A binder for this site had to cover oily side chains that lay among positive charges and polar groups, without leaving those groups stripped of water and unpaired. The target was a PH domain-containing protein from Actinomycetes. All structures here were predicted, and the verdicts on binding came from scoring their interfaces, not from experiments.

Target sequence: MAKIPEGLRGDLAEAVTQENSLWGPKKSLVVASGALRDDERVLAATTTFRKQGNVNQQGALIVTDQRLLFVHARAFASATEEIPLANISGVIDRKGLLQGAIVVTGAGGITTSFTNITKDRVGPVMEAIRSHLRVAGSATVAPAAAGPDSADQIRKLAELRDASILTEEEFTAKKRQILGL

Starting binder, a three-helix miniprotein: DDDDEEDRAIARLSQLIDELDRALETGLTPSERDNIVNLFRRYQRRFADPDDEDIRDFLRHYRRRFRRFLRLFQ

Computed backbone of the complex, before any changes:
Amino acid sequence: MAKIPEGLRGDLAEAVTQENSLWGPKKSLVVASGALRDDERVLAATTTFRKQGNVNQQGALIVTDQRLLFVHARAFASATEEIPLANISGVIDRKGLLQGAIVVTGAGGITTSFTNITKDRVGPVMEAIRSHLRVAGSATVAPAAAGPDSADQIRKLAELRDASILTEEEFTAKKRQILGL
Amino acid sequence: DDDDEEDRAIARLSQLIDELDRALETGLTPSERDNIVNLFRRYQRRFADPDDEDIRDFLRHYRRRFRRFLRLFQ
Repeated sequence: MAKIPEGLRGDLAEAVTQENSLWGPKKSLVVASGALRDDERVLAATTTFRKQGNVNQQGALIVTDQRLLFVHARAFASATEEIPLANISGVIDRKGLLQGAIVVTGAGGITTSFTNITKDRVGPVMEAIRSHLRVAGSATVAPAAAGPDSADQIRKLAELRDASILTEEEFTAKKRQILGL
Repeated sequence: DDDDEEDRAIARLSQLIDELDRALETGLTPSERDNIVNLFRRYQRRFADPDDEDIRDFLRHYRRRFRRFLRLFQ
């Protein structure tokens, strides 16, 4: 069983205890506790990896009534990222055989993927996000899509084709390989 | 430094887990699935006794799920 760090803000500690899937980033939870506002309420928390562009970082995702807060912390260094709920235009979930994922689309179509979520945590985290998106009145639920890594790989292959580094035939063959067709 | 190298290793392991999960959805050939599984096993062996608590917790977290996945291929 995962051990919860002492001294966490009460609502964060409760969210982590209820989810019962804490592994890895205990320092990230301590940093997240200090970053929460007095007028902000924690709705859910989970261990995850944040993927955006070339970034892939282990950390804690905290869903509050104002934002998604992600913290990646190491011994004496940390990074905090946030996505205000008002800036979310879509959110989708996936559950595979090994783990789950949540993909968040912001304004301008920019996506952030939260991967490697314990499968039984995906539902509660999604409900926390969607319930407050409906209150804000700005979010839509996007349909399920191919995984973020596959989509990124296919985008990179398309860039190589567009730059004439791959032929159309090579692009199609590689795309099938990535997709398992 | 050492923290950056371990972060990159954990990130690669997380990406391999994602790719393996998607392989079942997209229908990779048995050979392609075996290659992904063997790559993941190589990373597990490389980090069999890691100093970093985050790598240890990550591998422990996926050990049971990974065994379930392997049983599906028998």

Each variant was made from and compared with the reference, the best design up to that point. Mutated residues always belong to the binder.

The first variant had glutamate in place of Asp3, which had rested against target Arg74 from the binder's first helix. With this mutation, the binder was predicted to bind about as strongly, and the reference stayed. The longer side chain formed a salt bridge with Arg74, which perhaps added little because binder Asp4 and Asp7 already paired with that arginine.

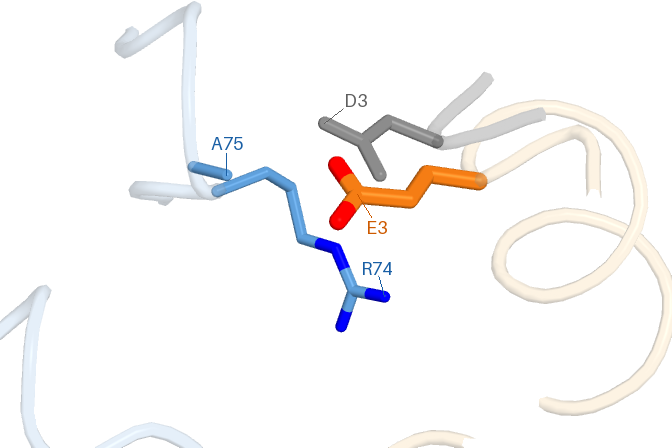
Glutamate in place of Asp3 near target Arg74 and Ala75, with the old side chain gray, the new one orange and target residues blue. Each close-up shows one of several predicted models, with close polar atoms joined by dashes; the text goes by what most predictions agree on, which may be fewer bonds.

Next came lysine in place of Ser14, which lay against target Phe49, and glutamate in place of Leu28, a loop residue with no steady target contact. Binding was expected to be far weaker, and both were dropped. No reliable pose emerged. A long, charged side chain may not have fitted beside Phe49, though the loop mutation could also have mattered.

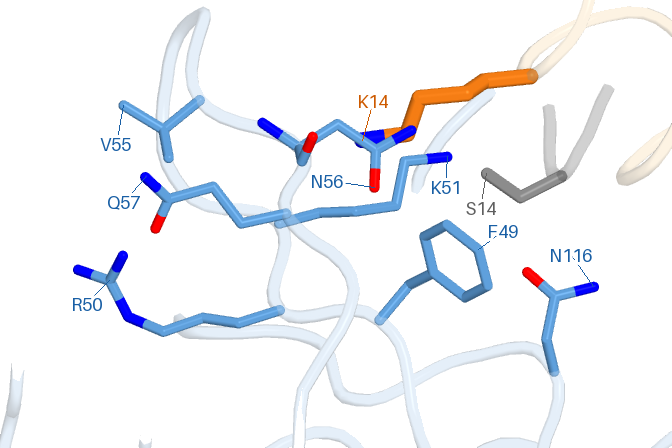
Lysine in place of Ser14, overlaid on the reference pose near target Phe49, Lys51 and Asn56.

Another variant had threonine in place of Ile17, arginine in place of Asp21 and leucine in place of Phe66. Ile17 had touched target Leu98, and Phe66 had no lasting contact. Asp21 had hydrogen-bonded to the backbone of target Leu97, Leu98 and Gln99, and to the Gln99 side chain. The modelled grip was far looser, and the variant was discarded. Its placement was uncertain, but a carboxylate suits a loop's backbone NH groups, and arginine could not have accepted their hydrogen bonds.

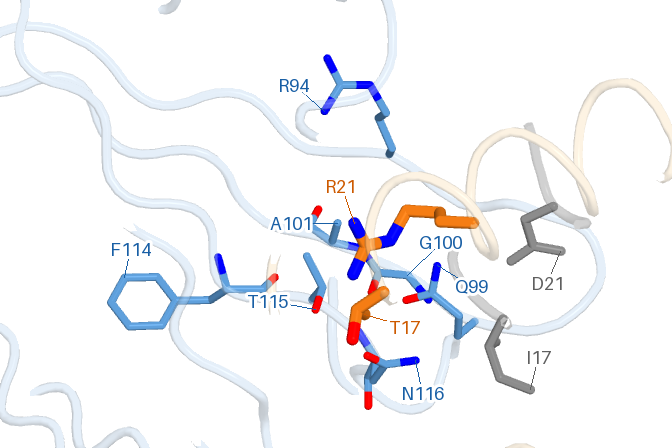
Arginine in place of Asp21 and threonine in place of Ile17, overlaid near target Arg94, Gln99 and Asn116.

Tyrosine in place of Asp18 was combined with glutamine in place of Asp21 and valine in place of Arg22. Asp18 had paired with target Lys51 and Gln99, Asp21 held the Leu98 loop, and Arg22 had no steady partner. So mutated, the binder was predicted to bind less strongly, and the reference stood. There was no dependable pose; removing acids that served the lysine and the loop was a plausible cause.

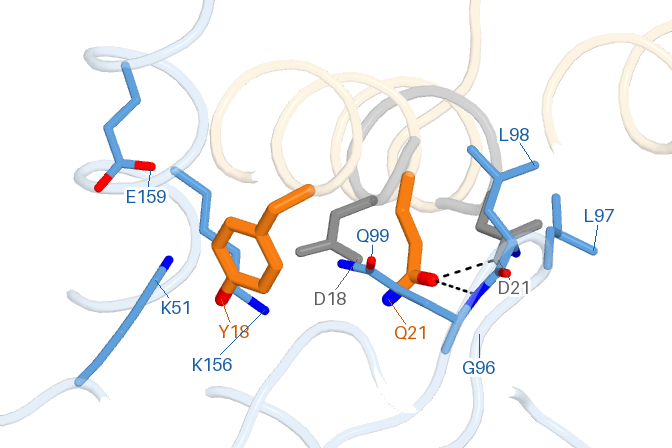
Glutamine in place of Asp21 and tyrosine in place of Asp18, near target Lys51, Leu98 and Gln99.

The following variant had leucine in place of Ile10, leucine in place of Ser14 and glutamate in place of the loop-binding Asp21. Ile10 had touched target Phe49 and Gln58, and Ser14 had touched Phe49. Expected binding fell far below the reference's, and nothing was kept. The complex could not be modelled confidently. Glutamate preserved the charge, so its extra length, or crowding at position 14, may have been responsible.

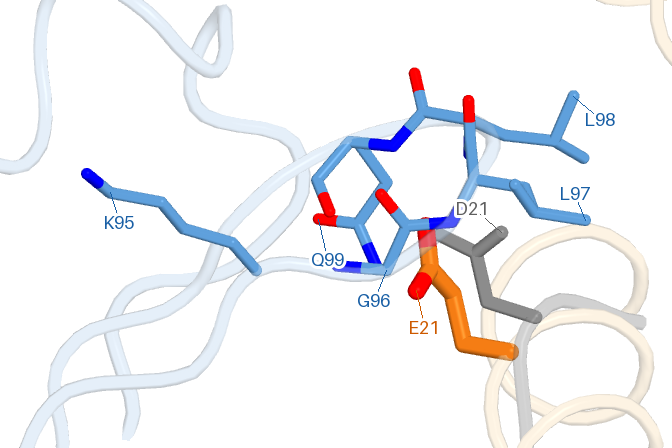
Glutamate in place of Asp21, overlaid beside the target loop from Lys95 to Gln99.

Threonine in place of Glu19, which had no steady contact, came with phenylalanine in place of Arg65, a third-helix residue hydrogen-bonded to the backbone of target Leu98. The predicted grip was about as tight, leaving the reference unchanged. Phe65 lay against Leu98, while binder Ile17 and Leu20 lost touch with it as the pose shifted. The gains and losses apparently balanced.

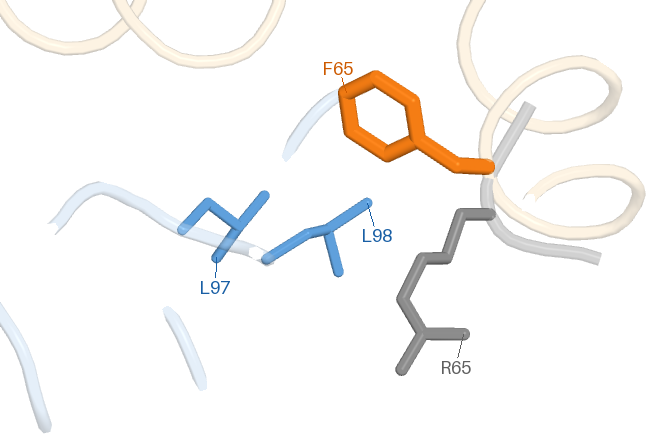
Phenylalanine in place of Arg65, beside target Leu97 and Leu98.

Then came serine in place of Asp18, alanine in place of Asp57 and tryptophan in place of Tyr62. The aspartates had formed salt bridges with target Lys51 and Lys26, respectively, and Tyr62 had touched target Trp23 and Asn116. This binder was predicted to bind about as strongly and was not adopted. Ser18 hydrogen-bonded to Lys51 and Gln99, Ala57 only grazed target Gly24, and Trp62 covered target Leu98, Gln99 and Asn116. The broader ring may have offset the lost charge pairs.

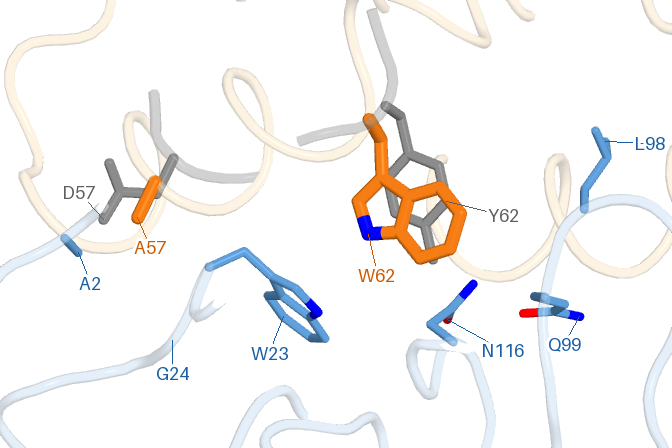
Tryptophan in place of Tyr62 and alanine in place of Asp57, near target Trp23, Gly24, Leu98 and Asn116.

Glutamate in place of Asp18 was tried alone, again changing the partner of target Lys51 and Gln99. Binding was expected to be stronger, and this variant became the reference. Glu18 kept the Lys51 salt bridge and exchanged Gln99 for target Thr115, while binder Ser14 gained a backbone hydrogen bond with target Asn116. The extra methylene probably let the helix settle differently without giving up its charge pair.

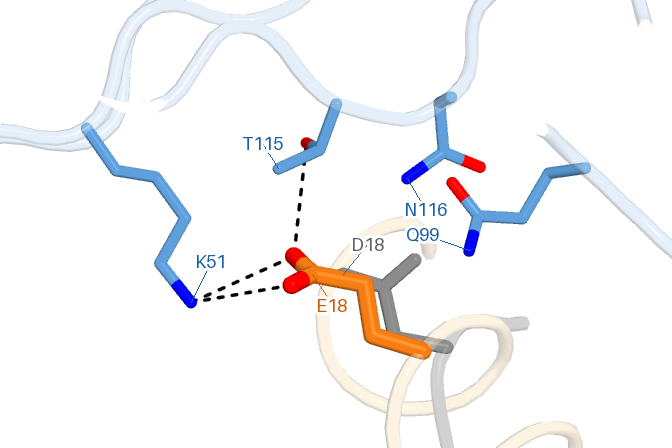
Glutamate in place of Asp18, among target Lys51, Gln99, Thr115 and Asn116.

The next variant had glutamate in place of Asp7, glycine in place of Ser14 and asparagine in place of Gln15. Asp7 had engaged target His72 and Arg74, Ser14 had met target Phe49, Asn56 and Asn116, and Gln15 had brushed Lys51 and Asn56. The computed grip was about the same, so the reference remained. Glu7 kept its partners, Gly14 retained only the Asn116 bond, and Asn15 hydrogen-bonded to Lys51 and Asn56, possibly standing in for the serine.

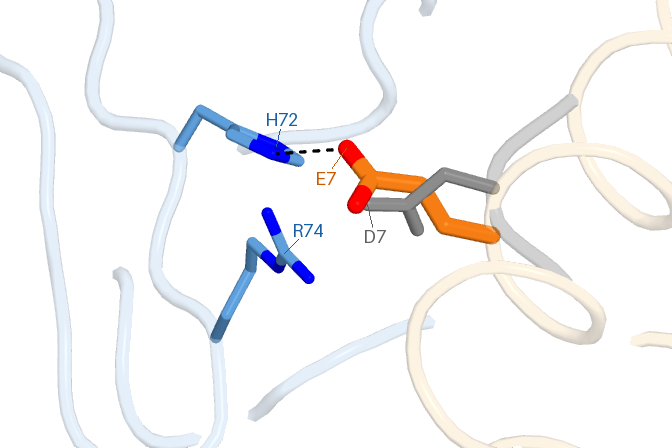
Glutamate in place of Asp7, beside target His72 and Arg74.

Glutamate in place of Asp3 returned, with leucine in place of Glu19 and tryptophan in place of His61. In this reference, Asp3 only skimmed target Arg74 and Ala75, Glu19 had no steady partner, and His61 hydrogen-bonded to target Thr118. With these mutations, the binder was predicted to bind far more strongly, and all were carried forward. Trp61 kept the Thr118 bond and spread across target Trp23, Gln99 and Asn116. Leu19 met target Leu160, and Glu3 hydrogen-bonded to the Ala75 backbone. Since Glu3 alone had changed little earlier, the added nonpolar burial seemed the likelier cause, though neither Leu19 nor Trp61 was tested separately.

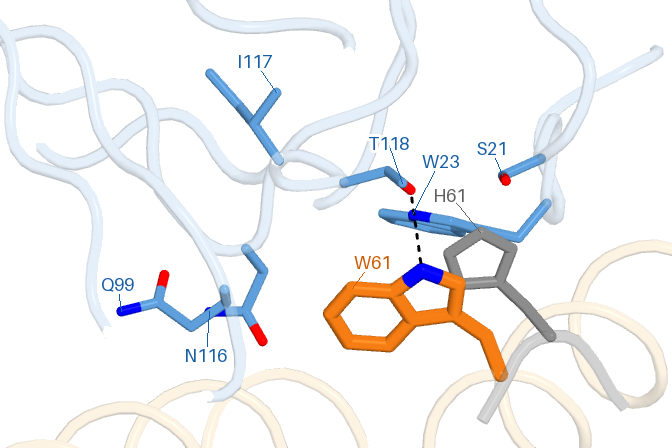
Tryptophan in place of His61, among target Trp23, Gln99, Asn116 and Thr118.

Leucine in place of Ile10, which touched target Phe49 and Gln58, was paired with methionine in place of Leu20, which touched target Leu98. Expected binding was stronger than the reference's, and this became the new reference. Leu10 stayed on Phe49 and Met20 on Leu98. Binder Phe58 now reached target Thr47 and Gln58, and binder Tyr62 reached Phe49, suggesting that reshaped hydrophobic side chains let their neighbours fit better.

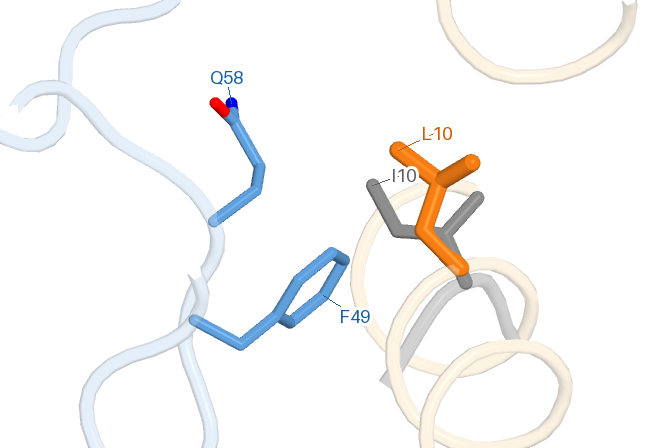
Leucine in place of Ile10, near target Phe49 and Gln58.

Another variant had tryptophan in place of Asp21, valine in place of Trp61 and tryptophan in place of Arg68. Asp21 held the Leu98 loop, Trp61 covered target Trp23, and Arg68 hydrogen-bonded to the backbone of target Leu97. The predicted grip was far looser, and the reference was retained. No trustworthy pose was found. Losing the loop's partners, the large ring at position 61, or both could have explained it.

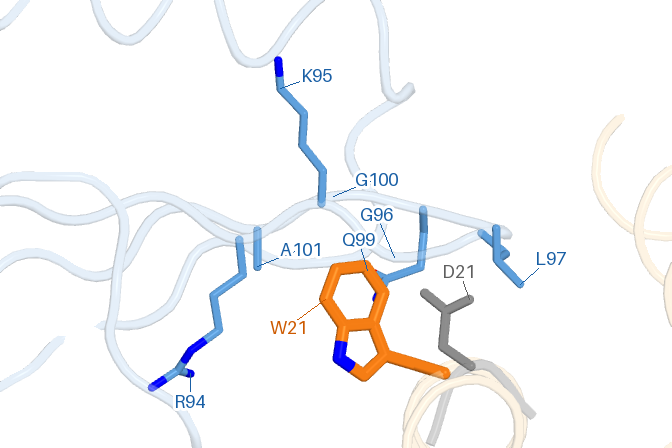
Tryptophan in place of Asp21, overlaid near target Gly96, Leu97 and Gln99.

Valine in place of Gln44 changed a second-helix residue with no steady target contact. The binder was predicted to bind about as strongly, and the mutation was not kept. Valine found no partner either, as suited a position away from the interface.

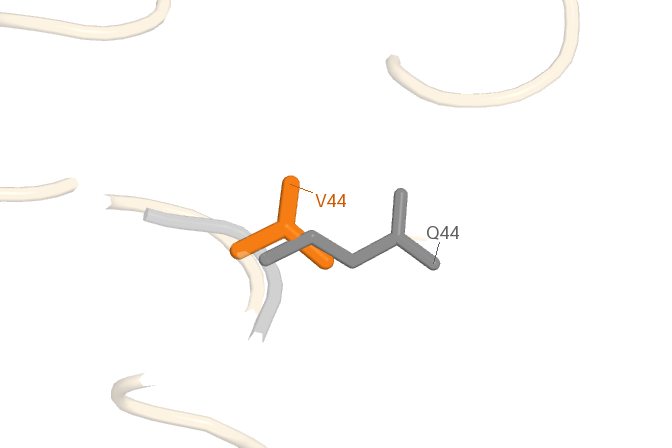
Valine in place of Gln44, with no target residue close enough to be drawn.

Phenylalanine in place of Asp52 changed a loop residue that formed a salt bridge with target Lys27. Binding was expected to be weaker, so the aspartate stayed. Phe52 made no lasting contact, and binder Asp54 also lost its bridge to Lys27. This basic patch appeared to need acidic partners, and offered the ring nothing in exchange.

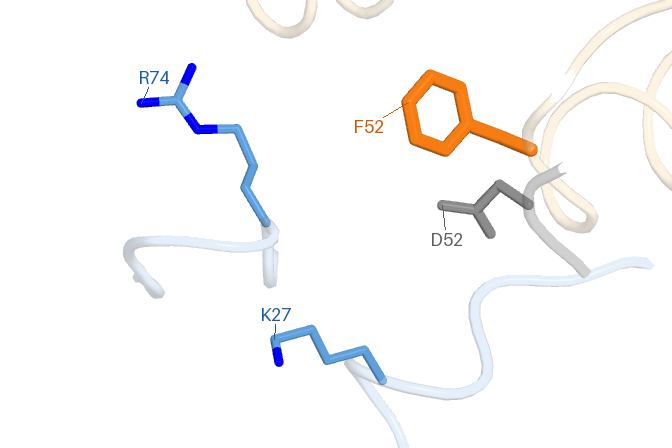
Phenylalanine in place of Asp52, with target Lys27 and Arg74.

Next were glutamine in place of Glu3, leucine in place of Glu32 and glutamate in place of Asp54. Glu3 had met target Arg74 and Ala75, Glu32 had met target Leu166 and Lys174, and Asp54 had lain along target Gly24 to Lys27. The modelled grip was about as tight, and the reference held. Gln3 kept the Ala75 bond, Leu32 kept Leu166 but not Lys174, and Glu54 still paired with Lys27. Preserving most contacts probably explained the tie.

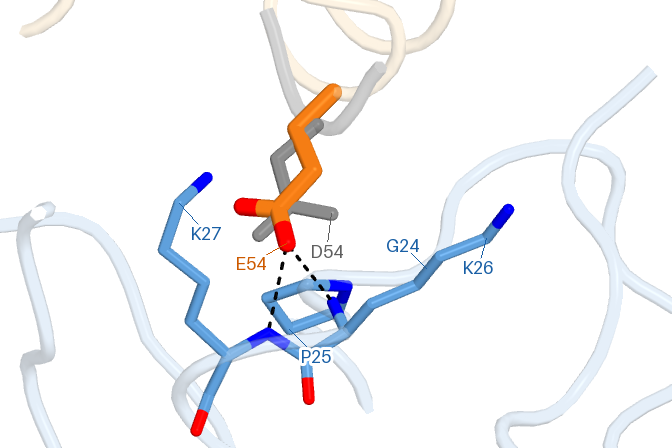
Glutamate in place of Asp54, along target Gly24, Pro25, Lys26 and Lys27.

Alanine in place of Ser14, the neighbour of target Phe49, Asn56 and Asn116, came with serine in place of Phe47, a loop residue without steady target contact. This binder was predicted to bind less strongly and was set aside. Ala14 lost the Asn56 hydrogen bond, with no Asn15 to compensate as in the glycine variant. Ser47 found no partner, but removing the ring might have loosened the binder's own fold, so the cause remained unresolved.

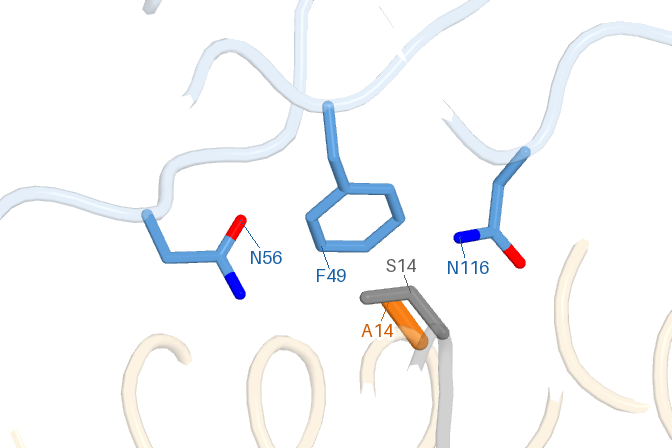
Alanine in place of Ser14, near target Phe49, Asn56 and Asn116.

Aspartate in place of Glu32 shortened the side chain that touched target Leu166 and paired with Lys174. Expected binding was on par with the reference's, and Glu32 was retained. Asp32 reached neither residue, suggesting that these contacts contributed little.

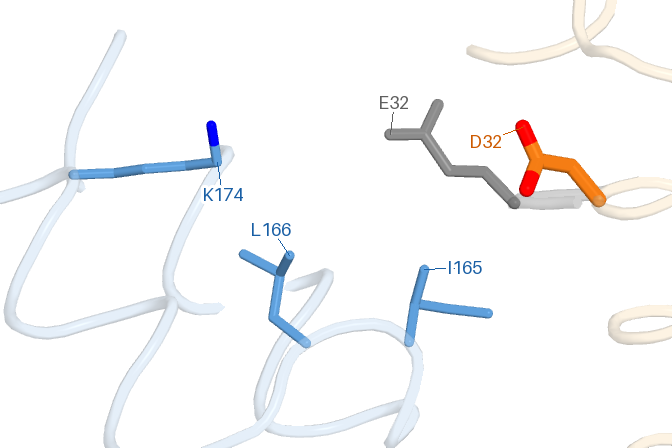
Aspartate in place of Glu32, near target Ile165, Leu166 and Lys174.

Histidine in place of Arg65 was combined with glycine in place of Arg68. Both arginines had lain against target Leu98 and hydrogen-bonded to that loop's backbone. The predicted grip was far looser, and neither mutation was kept. In a shifted pose, His65 touched target Thr118, Gly68 had no steady contact, and binder Met20 left Leu98. Phenylalanine had been tolerated at position 65 earlier, so lost cover over Leu98, or glycine weakening the helix, seemed likelier than a strict need for Arg65.

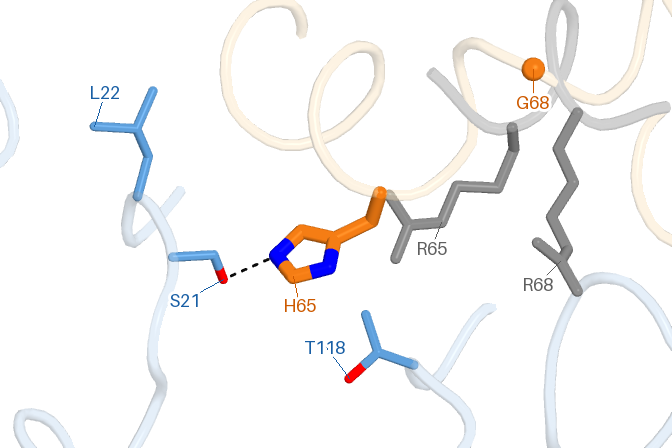
Histidine in place of Arg65 and glycine in place of Arg68, with target Ser21, Leu22 and Thr118.

The best design overall carried Glu3, Leu10, Glu18, Leu19, Met20 and Trp61. It had a confidently modelled interface and was predicted to bind far more strongly than the starting binder.

Final sequence: DDEDEEDRALARLSQLIELMDRALETGLTPSERDNIVNLFRRYQRRFADPDDEDIRDFLRWYRRRFRRFLRLFQ

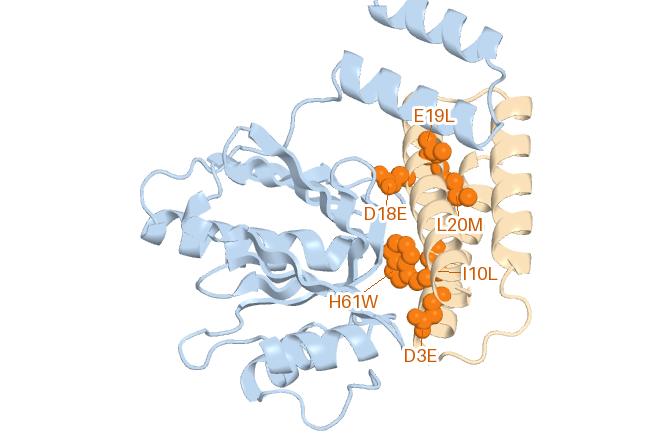
The whole final complex, with the target pale blue, the binder pale orange and side chains that differ from the start as orange spheres.

The predictions favored a binder that met the target's Leu98 loop in two ways: with Asp21 bonding to its backbone, and with Met20, Leu24, Arg65, Arg68 and Phe69 covering its leucines. Every variant that replaced Asp21 fared worse, although each carried other mutations. The favored design also laid Leu10 and Phe58 on target Phe49, Trp61 on target Trp23, and Leu19 on target Leu160.

Around these patches, the models favored acids: glutamate at binder position 18 for target Lys51, aspartate at 52 for target Lys27, and aspartate or glutamate at 7 and 54 for target Arg74 and Lys27, respectively. Position 14 appeared to suit a small residue, preferably serine, while positions 3, 32 and 44 were forgiving. The predictions argued against adding bulk at 14, replacing Asp21, trading Asp52 for an aromatic ring, or cutting back the side chains at 65 and 68 together.